Mutating a nanobody against a Sodalis praecaptivus protein

The target was a putative antibiotic synthesis protein from Sodalis praecaptivus, possibly just one domain of it.

Target sequence: MTADYIRKLIYKIACDTTGEAVEMINASGRLTIPARDAIEFMVRLEALLDCSLGWTRYQPLTISVDELTDIVHRAYHARASAGKAFFSYHP

Starting nanobody: QVQLVESGGGLVQAGGSLRLSCAASGFSVSTRAMAWYRQAPGKEREWVAAINPDGSLTKYADSVKGRFTISRDNAKNTVYLQMNSLKPEDTAVYYCYVADDGSYWGQGTQVTVSA

The two are predicted to dock like this:
Amino acid sequence: MTADYIRKLIYKIACDTTGEAVEMINASGRLTIPARDAIEFMVRLEALLDCSLGWTRYQPLTISVDELTDIVHRAYHARASAGKAFFSYHP
Amino acid sequence: QVQLVESGGGLVQAGGSLRLSCAASGFSVSTRAMAWYRQAPGKEREWVAAINPDGSLTKYADSVKGRFTISRDNAKNTVYLQMNSLKPEDTAVYYCYVADDGSYWGQGTQVTVSA
Repeated sequence: MTADYIRKLIYKIACDTTGEAVEMINASGRLTIPARDAIEFMVRLEALLDCSLGWTRYQPLTISVDELTDIVHRAYHARASAGKAFFSYHP
Repeated sequence: QVQLVESGGGLVQAGGSLRLSCAASGFSVSTRAMAWYRQAPGKEREWVAAINPDGSLTKYADSVKGRFTISRDNAKNTVYLQMNSLKPEDTAVYYCYVADDGSYWGQGTQVTVSA
């Protein structure tokens, strides 16, 4: 699974979850996801990746798309050896 | 070892109700977000509903909002999906889902809604 593919999944799920247009996310380069939408976003992302990202609190999520893509890409390639959470999200 | 077992599916007429159960073992449902997914024949599996660890936040797909309710019973380590006002388009295999040290899915329970 390439970083480019992960980035496309993140965009798709974020738009599905928040109703925000992809153009608005592109313009800012950041995701701003309210706590209620973060439940759906993280659940769907973890389900597609077949691994936990260590999300233990469902708070508003604010993160750059590039940073999140990199975190997910590293977690995906490390999952078979570690199987551990790489970070927790905080507002 | 994490296991999820769905039950409560069946055949029901449009407008009817069903309650699905997801019995969990190997972890406490109070410590993880839990979700329901469904898969209709020839379609990709789609997210239906989710509930956070303490039950204070729930969210639903637009297609089921107002008709379905996700809930939990921590004493029974079980998550539920109450499905009301069922429609033929709700016909699918319903799966319970949790992320722990990996993704875990139940075996699924068939829901069939006749016109």

The target's site centred on a helical stretch from A35 to A47, where hydrophobic I39 and V43 lay among charged residues such as D37, E40 and E46. It also took in T17 and loop residues from D50 to Y58. The nanobody met it with all three binding loops (CDR1, CDR2 and CDR3) and part of its framework. Numbering runs sequentially along each chain and follows no antibody scheme.

All structures and binding outcomes here were computational predictions, not measurements. Each variant was built on and compared with the baseline, the best design up to that point.

Variant 1. A33->R, in CDR1, ranked higher and became the baseline. The alanine had rested against target Y58. Arginine instead lay along target I39, M42 and V43, formed a salt bridge with E46 and hydrogen-bonded to the W55 backbone. Binder A35 also gained contact with target V43. A long stem with a charged tip seemed well suited to a hydrophobic patch bordered by an acid.

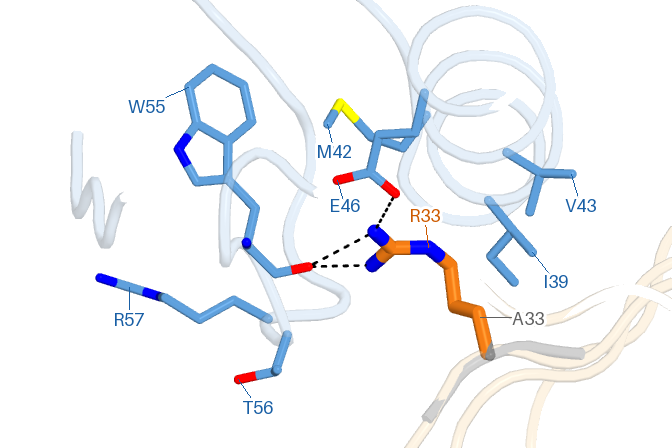
A33->R near target I39, M42, V43, E46 and W55, with the old side chain gray, the new one orange and target residues blue. Throughout, dashed lines are the polar contacts of just the one model drawn; the text counts only contacts that most of the models share.

Variant 2. With A35->N/Y97->F, in CDR1 and CDR3, computed binding went down sharply. Binder A35 had touched target V43, while Y97 had covered V43 and A47 and hydrogen-bonded to the A47 backbone. The variant could not be placed reliably. Either a polar amide beside valine or the loss of the tyrosine hydroxyl could have been responsible.

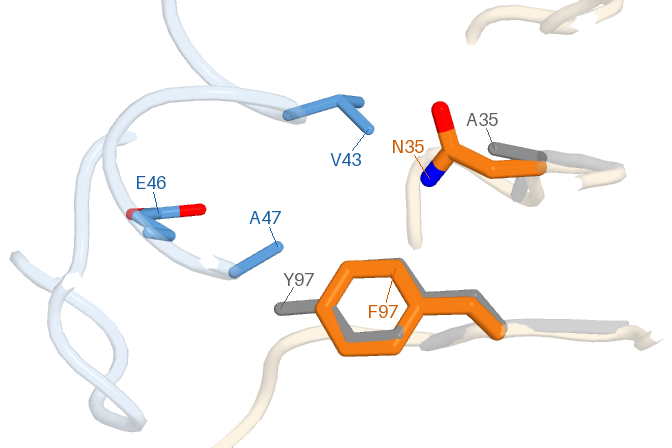
A35->N/Y97->F laid onto the baseline's pose, near target V43, E46 and A47.

Variant 3. The CDR2 mutation K59->R was predicted to diminish binding greatly. Lysine had lain against target R36, D37 and E40, making salt bridges to both acids and a hydrogen bond to the T17 backbone. Arginine kept the charge but gave no trustworthy model of the complex, suggesting that its broad, flat tip fitted poorly where lysine's compact one had sat.

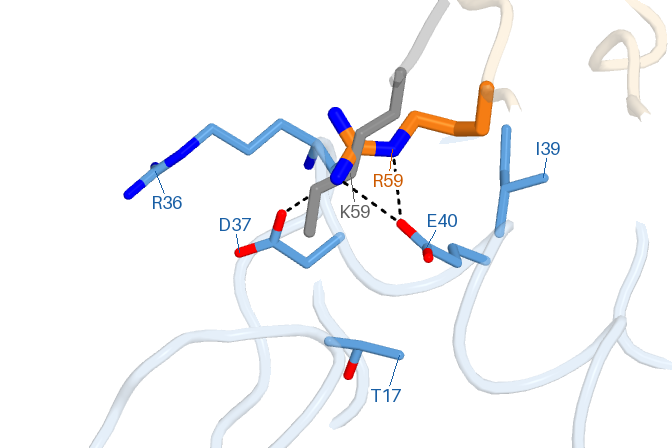
K59->R near target T17, R36, D37 and E40.

Variant 4. S103->D, in CDR3, ranked far lower. Serine had touched target D50 and hydrogen-bonded to it through both side chain and backbone. The variant's placement was uncertain, but aspartate would have brought a negative charge close to target D50 and E46, making repulsion a plausible cause.

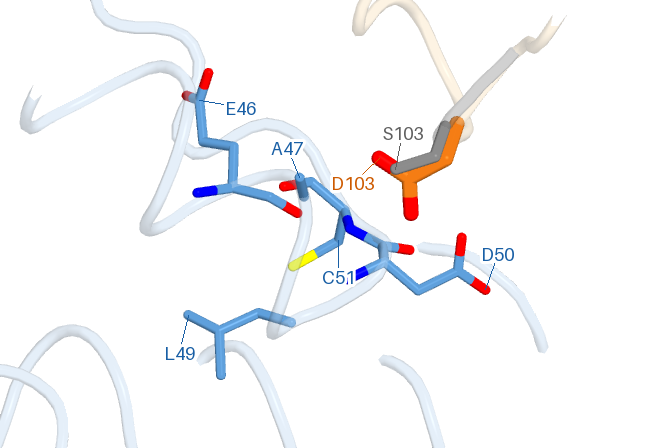
S103->D laid onto the baseline's pose, near target E46, D50 and C51.

Variant 5. R33->L, in CDR1, was expected to be a weaker binder, and no dependable binding geometry emerged. Leucine could in principle cover some of the hydrophobic patch, but it could replace neither the salt bridge to target E46 nor the hydrogen bond to W55. Arginine's reach and polar tip therefore probably mattered.

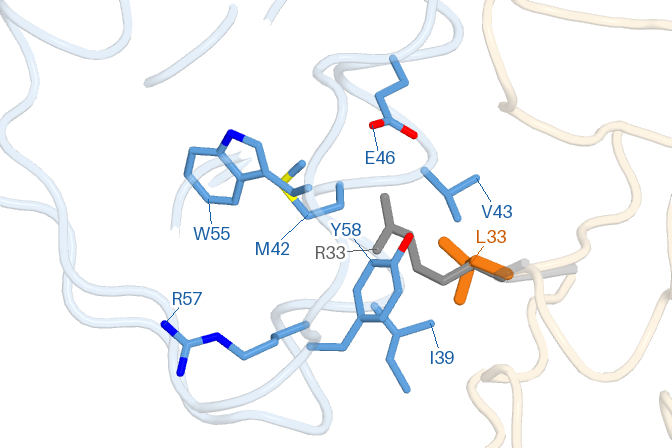
R33->L near target I39, M42, V43, E46 and W55.

Variant 6. Computed binding went down with K59->E, in CDR2. Glutamate would have faced target D37 and E40 with like charge in place of lysine's salt bridges, and the modelling did not settle on a pose. Together with the arginine variant, this suggested that the position needed both lysine's charge and its shape.

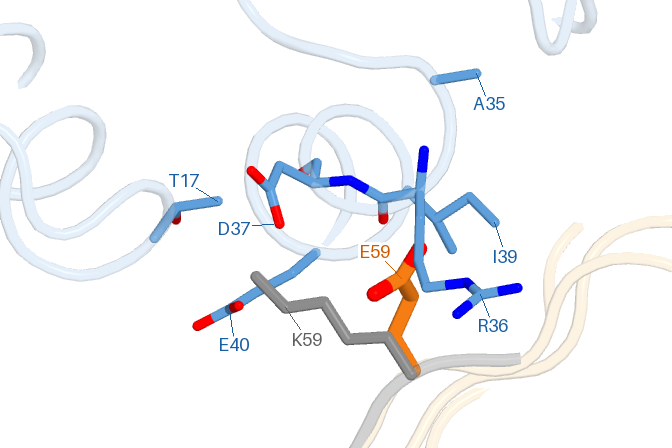
K59->E laid onto the baseline's pose, near target T17, D37 and E40.

Variant 7. S103->I, in CDR3, was predicted to boost binding and was carried forward. Isoleucine gave up serine's hydrogen bonds to target D50 but nestled against E46, D50, C51 and S52. Elsewhere, binder Y97 gained a hydrogen bond to the target V43 backbone, while binder A99 eased away from E46 and S52. Broader contact from an uncharged side chain apparently outweighed the lost bonds.

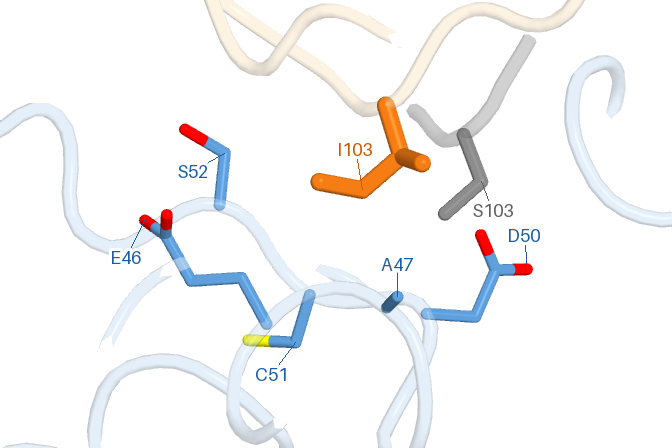
S103->I near target E46, D50, C51 and S52.

Variant 8. P53->K, in CDR2, ranked much lower. Proline had leaned on target Y58, and the lysine variant yielded no credible docked structure. Proline restricts backbone motion, so replacing it may have loosened the loop as well as disturbing that contact.

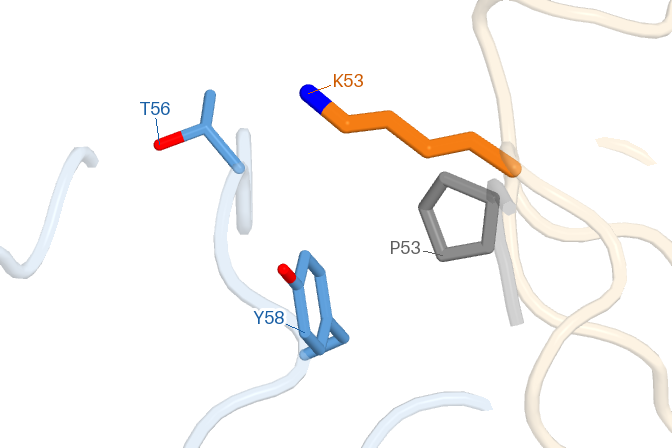
P53->K near target T56 and Y58.

Variant 9. A50->P, at the start of CDR2, was expected to be a far weaker binder. Alanine had only grazed target I39 and V43, so lost contact explained little. Proline lacks a backbone amide hydrogen and may have distorted the strand supporting the loop, though the model was too uncertain to show this.

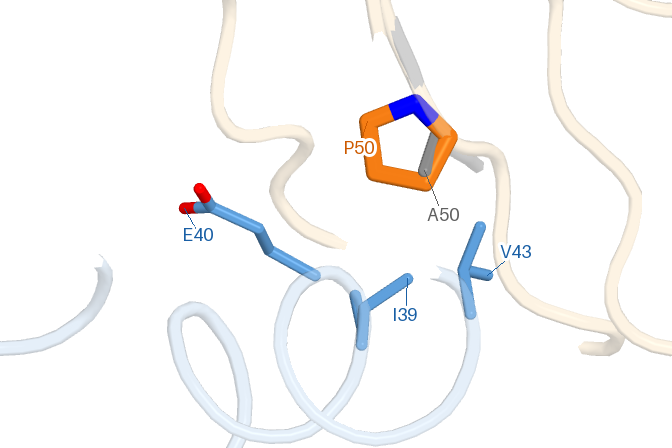
A50->P laid onto the baseline's pose, near target I39, E40 and V43.

Variant 10. The CDR3 mutation I103->K sent computed binding steeply down. Lysine might look a good partner for target E46 and D50, yet isoleucine's snug fit gave way to an unresolved pose. Since aspartate had also fared badly here, the spot appeared to favor an uncharged side chain over either charge.

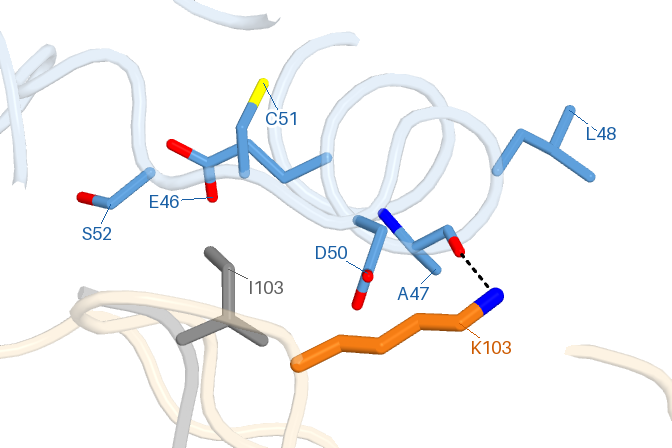
I103->K near target E46, D50, C51 and S52.

Variant 11. A35->E/D54->E, in CDR1 and CDR2, was predicted to diminish binding severely. Binder A35 had sat against target V43, and binder D54 had hydrogen-bonded to target Y58. With no reliable complex to inspect, the cost of putting a large acid against valine could not be separated from that of lengthening the hydrogen-bonding side chain.

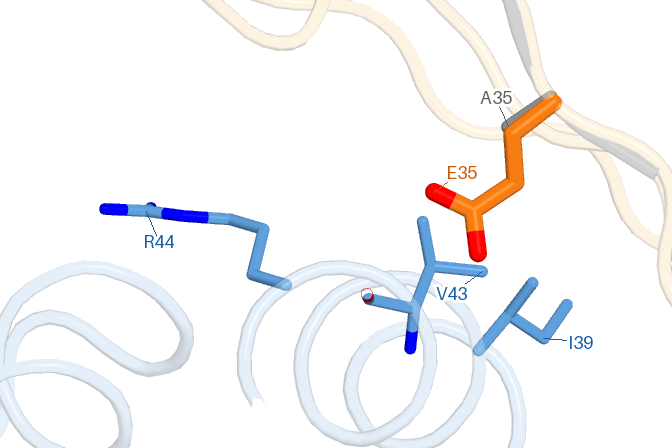
A35->E laid onto the baseline's pose, near target I39, V43 and R44.

Variant 12. A99->S, in CDR3, ranked higher, making it the new baseline. Alanine had by then been only brushing target E46 and S52, whereas serine hydrogen-bonded to both. Its hydroxyl seemed to use polar partners already within reach while adding very little bulk.

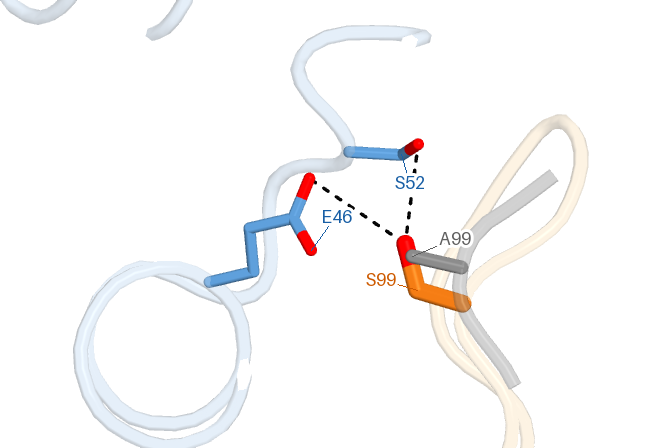
A99->S near target E46 and S52.

Variant 13. For A35->G, in CDR1, computed binding went down a long way. Glycine removed the methyl group that had met target V43, and the nanobody's position became uncertain. The extra backbone flexibility may also have hurt. Unlike the earlier paired mutations, this variant isolated binder position 35 and showed it to be sensitive on its own.

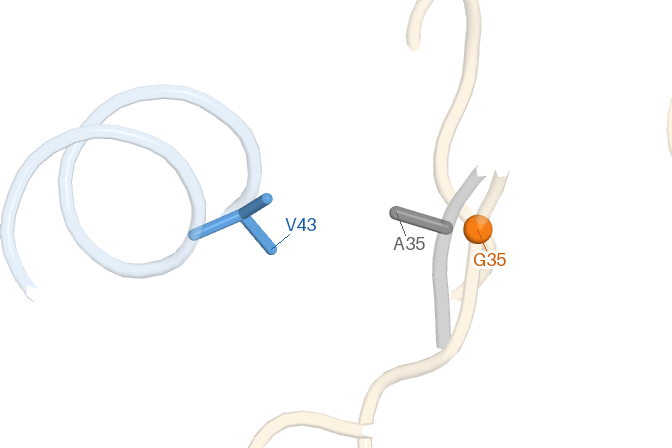
A35->G laid onto the baseline's pose, near target V43.

Variant 14. G102->L, in CDR3, was expected to be a weaker binder. Leucine, like glycine, scarcely reached target S52, but its neighbours' contacts shifted. Binder S99 lost its hydrogen bond to S52, Y97 switched its bond from the target V43 backbone to that of A47, and the binder D100 backbone gained one to target E46. The added bulk seemed to rearrange the loop without supplying useful contact.

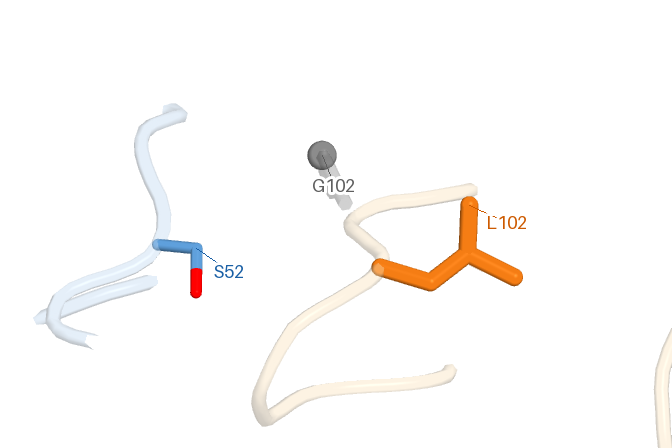
G102->L near target S52.

Variant 15. N52->D/D100->K, in CDR2 and CDR3, was predicted to boost binding, and both mutations were kept. Binder residue 52 stayed against target I39 but left Y58, residue 100 retained its backbone hydrogen bond to target S52, and binder R33 lost touch with target M42. These contacts did not explain the gain. Longer-range electrostatics may have contributed, but neither mutation could be credited individually.

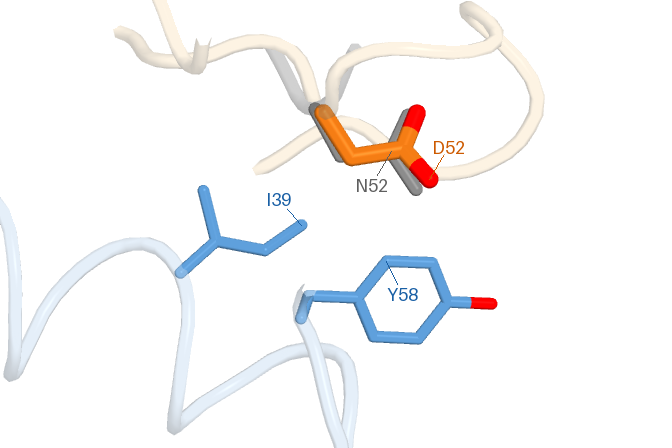
N52->D near target I39 and Y58.

Variant 16. D52->I, in CDR2, ranked far lower. Isoleucine kept the contact with target I39 and added Y58, while framework Y37 reached target A47. However, binder R33 came off target I39 and binder L57 came off target A35. The branched hydrophobic side chain may have displaced its neighbours in a way that asparagine and aspartate had not.

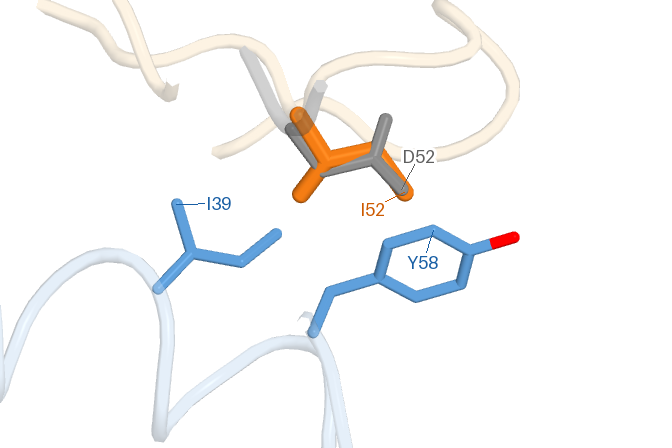
D52->I near target I39 and Y58.

Variant 17. With P53->E, in CDR2, computed binding went down. Proline now only skimmed target T56. Glutamate added a hydrogen bond to the target R57 backbone, but binder R32 lost its contact with T56. As lysine had also ranked lower here, proline's value may have lain in shaping the loop.

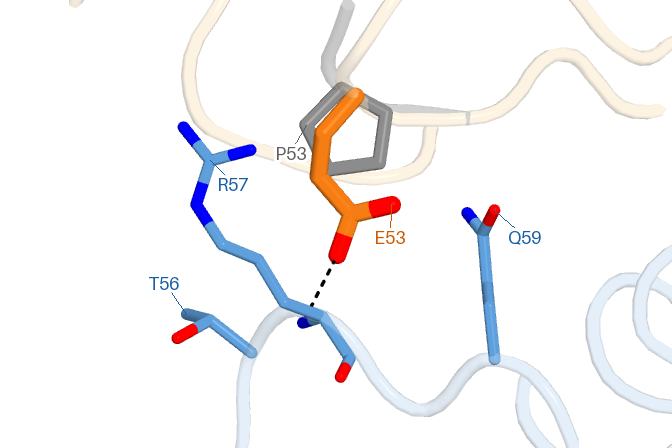
P53->E near target T56, R57 and Q59.

The best design overall was variant 15, which carried A33->R/N52->D/A99->S/D100->K/S103->I. It ranked far higher than the starting nanobody, and its interface was predicted with confidence.

Final nanobody: QVQLVESGGGLVQAGGSLRLSCAASGFSVSTRRMAWYRQAPGKEREWVAAIDPDGSLTKYADSVKGRFTISRDNAKNTVYLQMNSLKPEDTAVYYCYVSKDGIYWGQGTQVTVSA

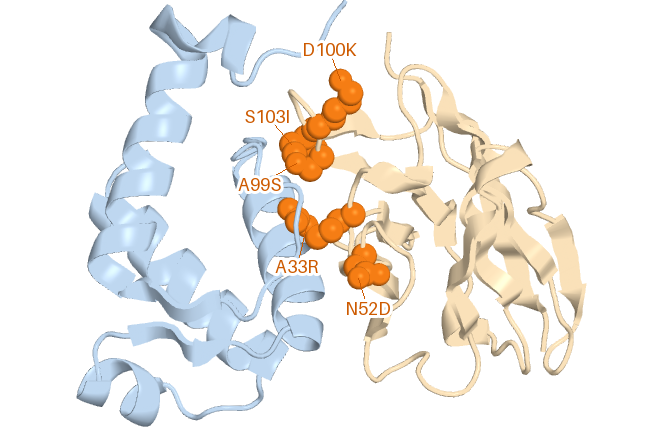
The whole final complex, with the target pale blue, the binder pale orange and side chains that differ from the start shown as orange spheres.

The predictions favored a binder that covered the target helix's hydrophobic face and paired well-fitted positive side chains with the acids on either side. Binder R33 spanned target I39 and V43 to reach E46, while binder K59 engaged target D37, E40 and the T17 backbone. Between them, binder position 35 did best with a small nonpolar alanine against target V43. Binder Y37, W47, Y97 and W105 supplied aromatic cover along the helix, although none was tested alone.

Toward the target's D50 to S52 loop, the models preferred a small hydrogen-bonding serine at binder position 99 and an uncharged, branched isoleucine at 103. Binder D52 and K100 were supported only as a pair.

The predictions argued against replacing binder K59, even with arginine, putting either charge at 103, trading R33 for leucine or stripping A35 to glycine. They also disfavored bulky hydrophobic residues at binder positions 52 and 102, adding proline at 50 and removing it from 53. In these models, a new contact was no guarantee of improvement, especially when it unsettled existing ones.